Researcher: The target is a C-type lectin domain-containing protein from Anura, possibly just one domain of it: MGIFSHVCIFPPRAIAFHVCMLLGHGAISSPLSAQVRSSCPNGWFFYKANCYGYFRYPLSWSEAEYDCQAYGHGAHLASILDSAEADIIASHIAAYQTNQPVWIGLHDPEQNGRWKWNDGSMYNYRSWLPGQPDNSNSAEYCGEMSCRERFLKWNDSNCKAAKQYVCKFKP

The starting design is a 76-residue minibinder: MSLKEKIEELLEEFEKELPKLKDNEKLKRFFRKIIAYLRKVLENGDERDIEQVRRFAERVLRDYKEGRFKPDSLDQ

Predicted starting complex, target first:
Amino acid sequence: MGIFSHVCIFPPRAIAFHVCMLLGHGAISSPLSAQVRSSCPNGWFFYKANCYGYFRYPLSWSEAEYDCQAYGHGAHLASILDSAEADIIASHIAAYQTNQPVWIGLHDPEQNGRWKWNDGSMYNYRSWLPGQPDNSNSAEYCGEMSCRERFLKWNDSNCKAAKQYVCKFKP
Amino acid sequence: MSLKEKIEELLEEFEKELPKLKDNEKLKRFFRKIIAYLRKVLENGDERDIEQVRRFAERVLRDYKEGRFKPDSLDQ
Repeated sequence: MGIFSHVCIFPPRAIAFHVCMLLGHGAISSPLSAQVRSSCPNGWFFYKANCYGYFRYPLSWSEAEYDCQAYGHGAHLASILDSAEADIIASHIAAYQTNQPVWIGLHDPEQNGRWKWNDGSMYNYRSWLPGQPDNSNSAEYCGEMSCRERFLKWNDSNCKAAKQYVCKFKP
Repeated sequence: MSLKEKIEELLEEFEKELPKLKDNEKLKRFFRKIIAYLRKVLENGDERDIEQVRRFAERVLRDYKEGRFKPDSLDQ
């Protein structure tokens, strides 16, 4: 499980290997290689007309959303709208070898089981962990990428918990 | 001013404001969190983390001083 992660310089697996090798796998130890391709802020990465920033200082969901909005109109906690976008975001987060979940822009603002992306994107793509969202404790209305399944699956969580996060905006 | 000196200046500003928040425990907890992150990046931050925390802290401080800080940004 951890052998290739601890020894290998390929944080992503075989399929993402080609992407990492082309986009800066030789500089995989540096998030700066993603920035070279766009007008994104320093340390952010670019994918299909969007900039994505990963932040390691934990904040509540609302605090993280406040921080994301500083980057401009339309900047929010990241939506994940298809599997290719999920793979790119997960690969960049996994490179830091974190074991902590990561906030995304997924939430249930009316607390009625209707999940939404805070940036207004359509909620069609679903990637919940099995059995999720389960709203355990009747207080879990925000969505996170789980470190289980290499950040490709989601869990619902208490919005007040401090977590790392990903911002997304169109430059 | 160096990036390290800017972090130290921000620390002094937040520490000066913290006791003035005596009736707002939600905001006090938020400021303590920012102070902790400023100290952490000063001690062990790489350049990207330092810049990100600096930018965040500066915005919070500016919004607070100008009366624009939104309560919905604080989960309490």

Where does it sit?

Modeller: Across the target's Arg56 to Ser60 loop and the helix bearing Glu63, Tyr66, Asp67, Ala70 and Tyr71, mainly using its own second and third helices. All structures and outcomes here come from computation, not measurement.

Researcher: True or false: the binder variant p.Leu3Ile would outperform the starting design.

Modeller: False, they are predicted to tie. Neither side chain at this first-helix position keeps contact with the target. The starting design remains the incumbent, our best so far.

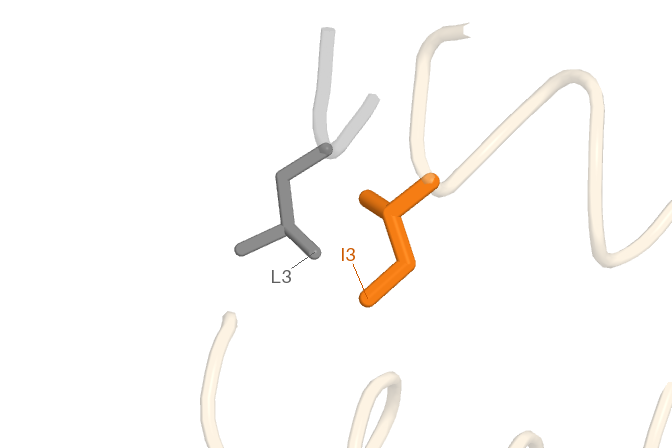
Close-up of p.Leu3Ile, old side chain gray and new orange, with target residues, otherwise blue, too distant to appear. Only one of the repeated predictions is pictured each time, with dashes for its possible hydrogen bonds; a bond that most other predictions lack is treated as absent in the text.

Researcher: Which way does affinity move with p.Phe30Trp and p.Glu51Gln?

Modeller: Downward, in the prediction, so both are dropped. Trp30 rests against target Glu63 as phenylalanine does, and position 51 has no lasting contact either way. The contacts don't explain the loss.

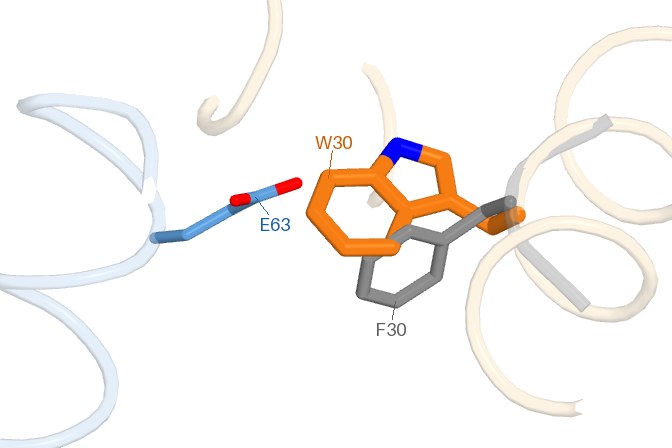
The swap p.Phe30Trp beside target Glu63, with the old binder laid onto the new pose.

Researcher: Would p.Arg55Glu with p.Phe56His compromise the binder's hold?

Modeller: Yes, the predicted hold is far weaker, and the incumbent stays. In the third helix, Glu55 only grazes target Tyr71, where arginine packs. Phe56 lies against target Tyr57, Leu59, Tyr66 and Asp67; histidine hydrogen-bonds to Asp67 but loses Leu59 and Tyr66. Reduced nonpolar packing may outweigh gains elsewhere, including a salt bridge from binder Arg59 to Asp67.

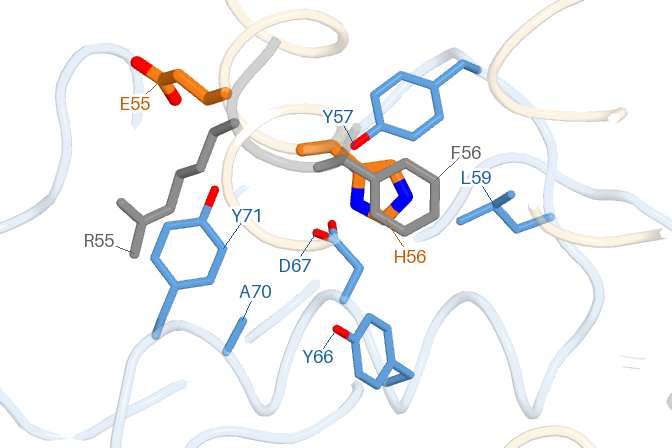
The swaps p.Arg55Glu and p.Phe56His among target Tyr57, Leu59, Tyr66, Asp67 and Tyr71.

Researcher: Is p.Phe69Tyr neutral for binding?

Modeller: Yes, it is predicted to be neutral, and isn't kept. This loop residue loses its packing against target Tyr66, suggesting that contact is dispensable.

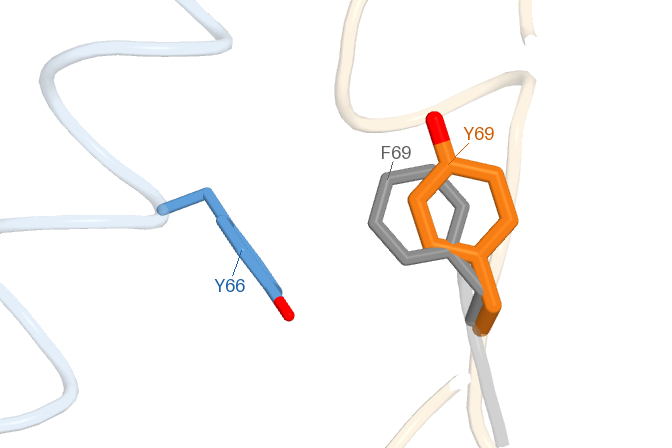
The swap p.Phe69Tyr with target Tyr66.

Researcher: True or false: p.Val60Ala with p.Phe69Tyr would outperform the incumbent.

Modeller: False, it is expected to underperform, and is discarded. Ala60 still touches target Tyr66, Tyr69 doesn't, and binder Phe30 leaves target Glu63. Since p.Phe69Tyr alone ties, the small alanine probably costs something, alone or in combination.

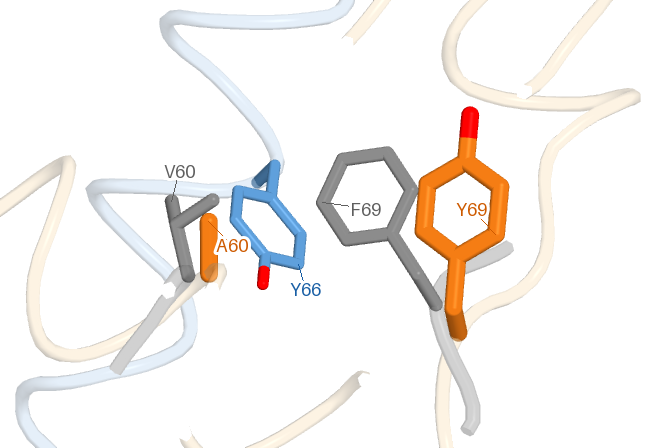
The swaps p.Val60Ala and p.Phe69Tyr around target Tyr66.

Researcher: Where does affinity go with p.Lys33Glu and p.Arg59Met?

Modeller: Sharply downward, as modelled, so neither stays. Lys33, in the second helix, forms a salt bridge with target Glu63; glutamate puts like charges together instead. Met59 preserves packing against target Tyr66 and Ala70 but loses arginine's hydrogen bond to the Tyr66 backbone. Repulsion is a plausible cause, though it isn't isolated.

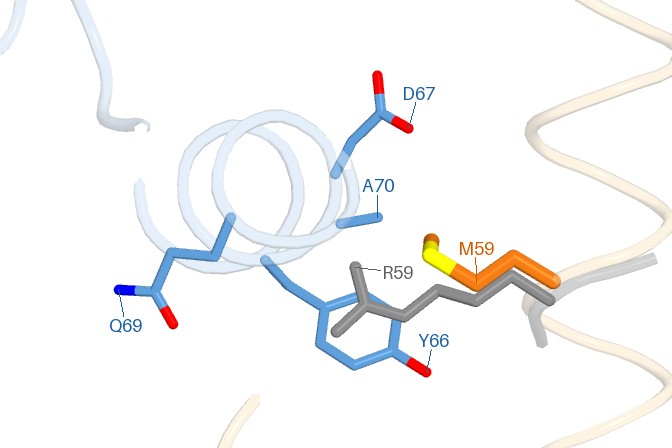
The swap p.Arg59Met near target Tyr66, Asp67, Gln69 and Ala70.

Researcher: Would p.Arg59Ile loosen the hold?

Modeller: Unlikely; the predicted hold tightens, and this becomes the incumbent. Isoleucine also gives up that backbone hydrogen bond while resting on target Tyr66 and Ala70, and binder Leu74 gains contact with target Glu63. A side chain more compact than arginine may suit this patch of ring and methyl group.

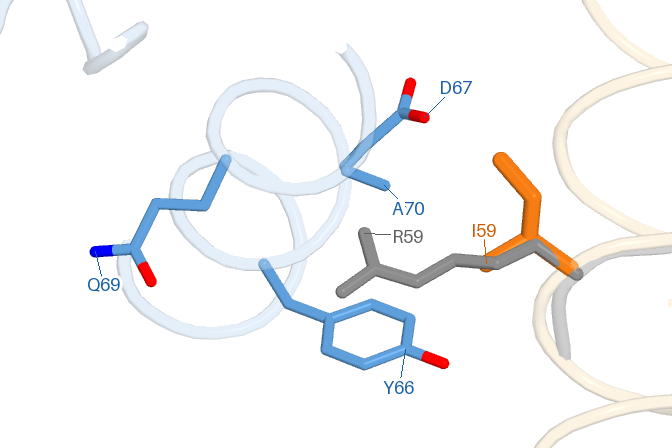
The swap p.Arg59Ile near target Tyr66, Asp67, Gln69 and Ala70.

Researcher: Is p.Arg55Ile with p.Leu74Phe a neutral change?

Modeller: Yes, computed binding is about the same, so the incumbent stands. Ile55 still meets target Tyr71, but lacks the hydrogen bond to it and the salt bridge to target Asp67 that the incumbent's arginine makes. In the loop, Phe74 adds target Ser62 to its neighbours Glu63 and Tyr66. Loss and gain might cancel.

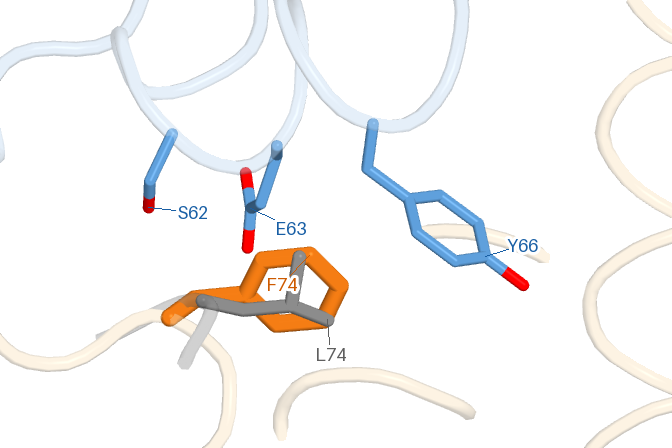
The swap p.Leu74Phe beside target Ser62, Glu63 and Tyr66.

Researcher: True or false: p.Phe30Tyr with p.Arg55Lys would beat the incumbent.

Modeller: False, it is predicted to fare far worse, and is dropped. The incumbent's Phe30 meets target Glu63, and its Arg55 engages target Asp67 and Tyr71. The variant cannot be placed reliably on the target, so contacts offer no explanation.

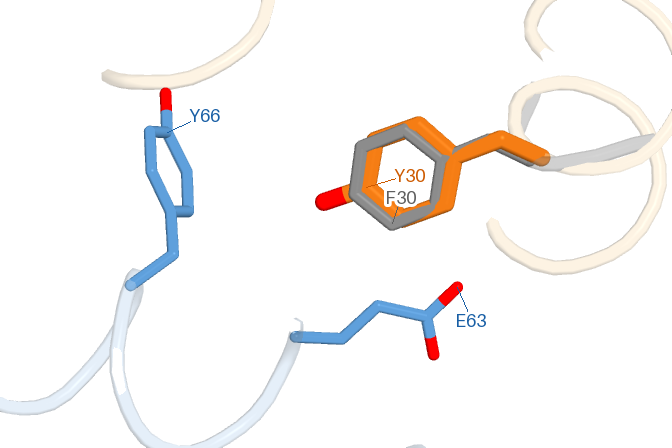
The swap p.Phe30Tyr near target Glu63 and Tyr66, with the variant laid onto the earlier design's pose.

Researcher: Which direction does affinity take with p.Gln52Tyr and p.Val60Phe?

Modeller: Downward, by prediction, so neither is kept. Gln52 hydrogen-bonds to the target's Tyr54 backbone and, through its own backbone, to Tyr57. Tyrosine bonds instead to the backbone of target Asn42 and Gly43. Phe60 still touches target Tyr66, but binder Arg55 loses its salt bridge, and binder Ile59 and Leu74 lose some packing. The bulkier rings may unsettle the fit.

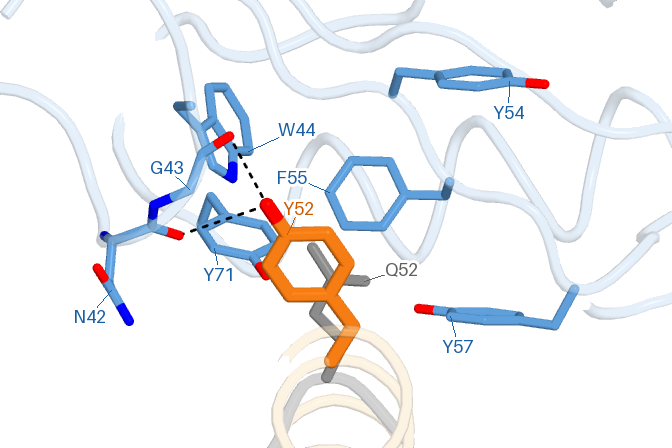
The swap p.Gln52Tyr among target Asn42, Gly43, Tyr54, Phe55 and Tyr57.

Researcher: Would p.Ile59His with p.Val60Thr compromise the hold?

Modeller: Unlikely; it is expected to tighten, and both swaps enter the incumbent. His59 packs against target Ala70 but no longer Tyr66, which Thr60 only brushes. Binder Lys33 gains target Leu59, while binder Arg55 loses its salt bridge and Leu74 its Tyr66 contact. These mostly lost contacts don't explain the gain, and neither swap can take sole credit.

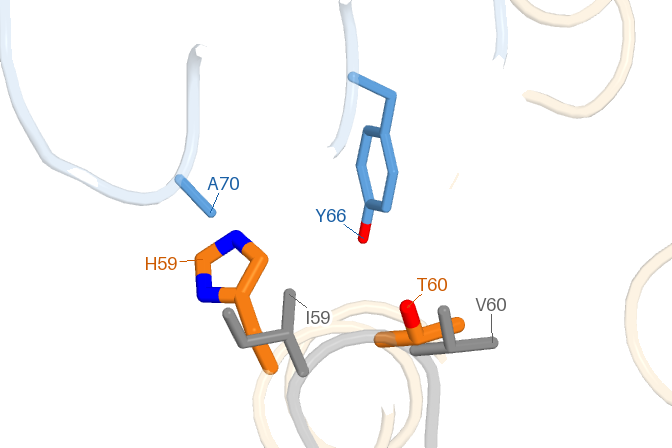
The swaps p.Ile59His and p.Val60Thr beside target Tyr66 and Ala70.

Researcher: Is p.Lys33His neutral as far as binding goes?

Modeller: No, it is predicted to be strongly detrimental, so lysine stays. Histidine hydrogen-bonds to target Glu63, but gives up the salt bridge and the packing against target Leu59 and Glu63. Binder Gln52 also loses its hydrogen bonds. Shorter and mostly uncharged, histidine probably complements that carboxylate poorly.

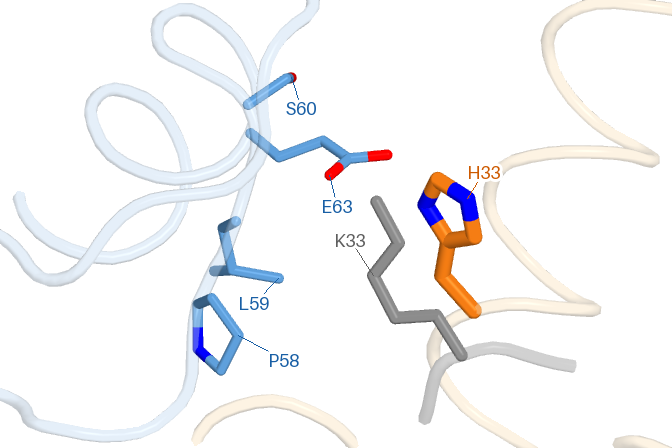
The swap p.Lys33His near target Pro58, Leu59, Ser60 and Glu63.

Researcher: True or false: p.Arg55His with p.Phe56Leu would outperform the incumbent.

Modeller: True, as modelled, and it takes over. His55 packs against target Ala70 and Tyr71, hydrogen-bonding to Tyr71 instead of the Ala70 backbone. Leu56 keeps target Leu59 and Asp67 while releasing Tyr57 and Tyr66. Binder His59 gains hydrogen bonds to Tyr66, and binder Phe30 replaces Lys33 against Leu59. Nonpolar contact with Leu59 may matter more than a ring at position 56, though the swaps aren't separated.

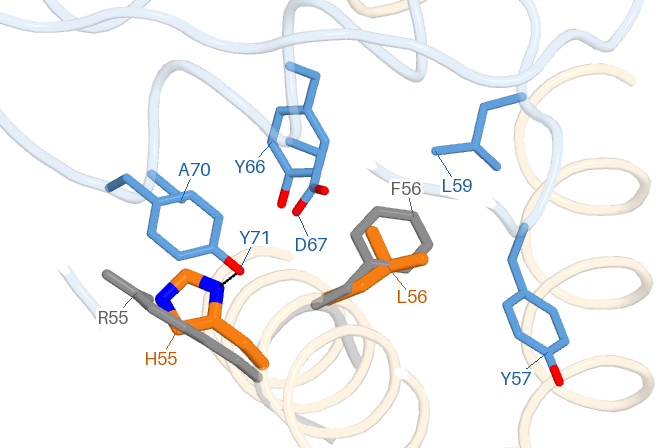
The swaps p.Arg55His and p.Phe56Leu among target Tyr57, Leu59, Tyr66, Asp67, Ala70 and Tyr71.

Researcher: Which way does affinity move with p.Lys33Arg and p.Val53Pro?

Modeller: Predicted affinity falls, so both are dropped. Arg33 preserves the bridge to target Glu63, and Pro53 still meets target Tyr57. However, binder Asp46 loses its salt bridge to target Arg56, and binder Arg48 its hydrogen bond to target Tyr96. Proline, lacking a backbone amide hydrogen, may distort the third helix.

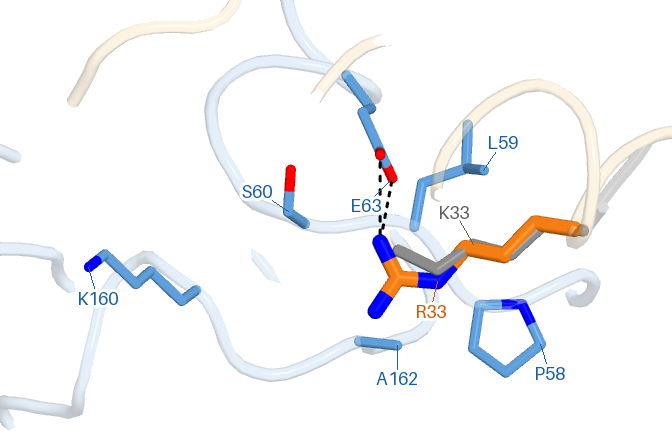
The swap p.Lys33Arg near target Pro58, Leu59, Ser60 and Glu63.

Researcher: Would p.Phe30Tyr with p.Lys33Ala weaken the hold?

Modeller: Yes, that is the prediction, and the incumbent stays. Tyr30 matches phenylalanine's contacts with target Leu59, Glu63 and Tyr66, but Ala33 loses touch with the target, and binder His59 loses its backbone hydrogen bond to Tyr66. The missing salt bridge to Glu63 plausibly contributes.

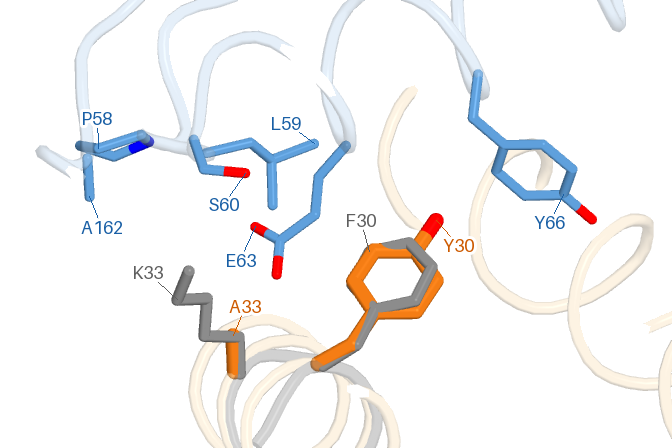
The swaps p.Phe30Tyr and p.Lys33Ala around target Leu59, Glu63 and Tyr66.

Researcher: Is p.Phe69Leu with p.Leu74Phe neutral?

Modeller: Yes, neutral in the prediction, so neither is adopted. Leu69 maintains contact with target Tyr66. Phe74 keeps target Glu63 and Tyr66, adding packing and a hydrogen bond from its backbone to target Ser62, without evident benefit.

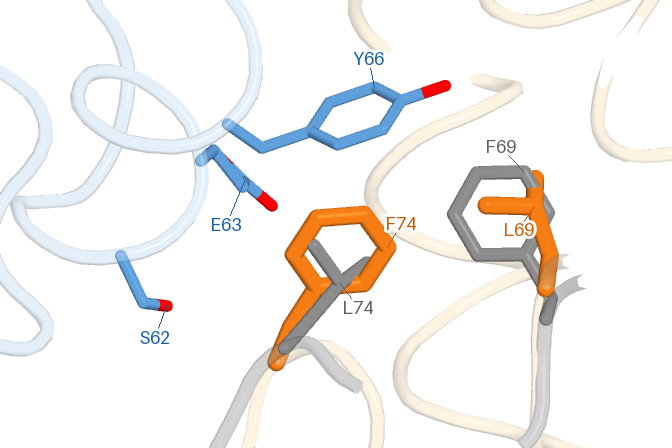
The swaps p.Phe69Leu and p.Leu74Phe beside target Ser62, Glu63 and Tyr66.

Researcher: Which design comes out best?

Modeller: The one carrying p.Arg55His, p.Phe56Leu, p.Arg59His and p.Val60Thr, predicted to bind far better than the start, with a confidently modelled interface: MSLKEKIEELLEEFEKELPKLKDNEKLKRFFRKIIAYLRKVLENGDERDIEQVRHLAEHTLRDYKEGRFKPDSLDQ

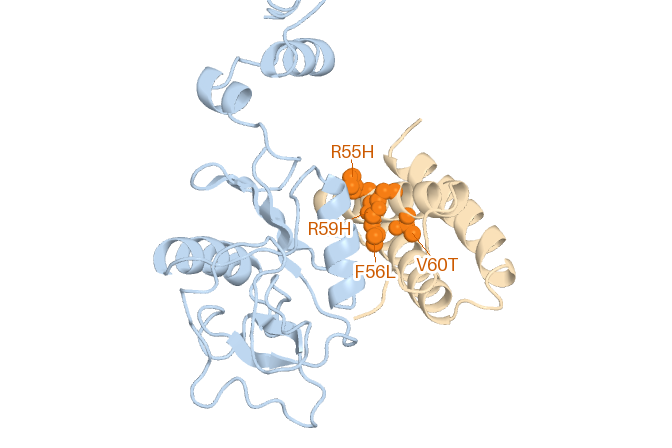
The whole final complex, target pale blue and binder pale orange, with side chains that differ from the start as orange spheres.

Researcher: What does this target want from a binder?

Modeller: The predictions most clearly favor a long, positive side chain at binder position 33, lysine here, facing target Glu63. Along the same target helix, they favor binder His55 with nonpolar Leu56, and His59 with modestly sized Thr60, each supported as a pair. Phenylalanine is the safest choice at 30, although its replacements never appear alone.

The target loop is held by the binder's aromatic Tyr37 and nonpolar Val53 against Tyr57, and its acidic Asp46 and Asp49 against Arg56, while binder Gln52 bonds to the neighbouring strand. Those roles rest mainly on modelled contacts. Binder loop positions 69 and 74 seem tolerant of other large hydrophobic residues.

The predictions argue against removing or reversing the charge at 33. Less firmly, because the swaps are paired, they disfavor Glu55 with His56, Tyr30 with Lys55, bulky rings at 52 and 60, alanine at 60, and proline at 53.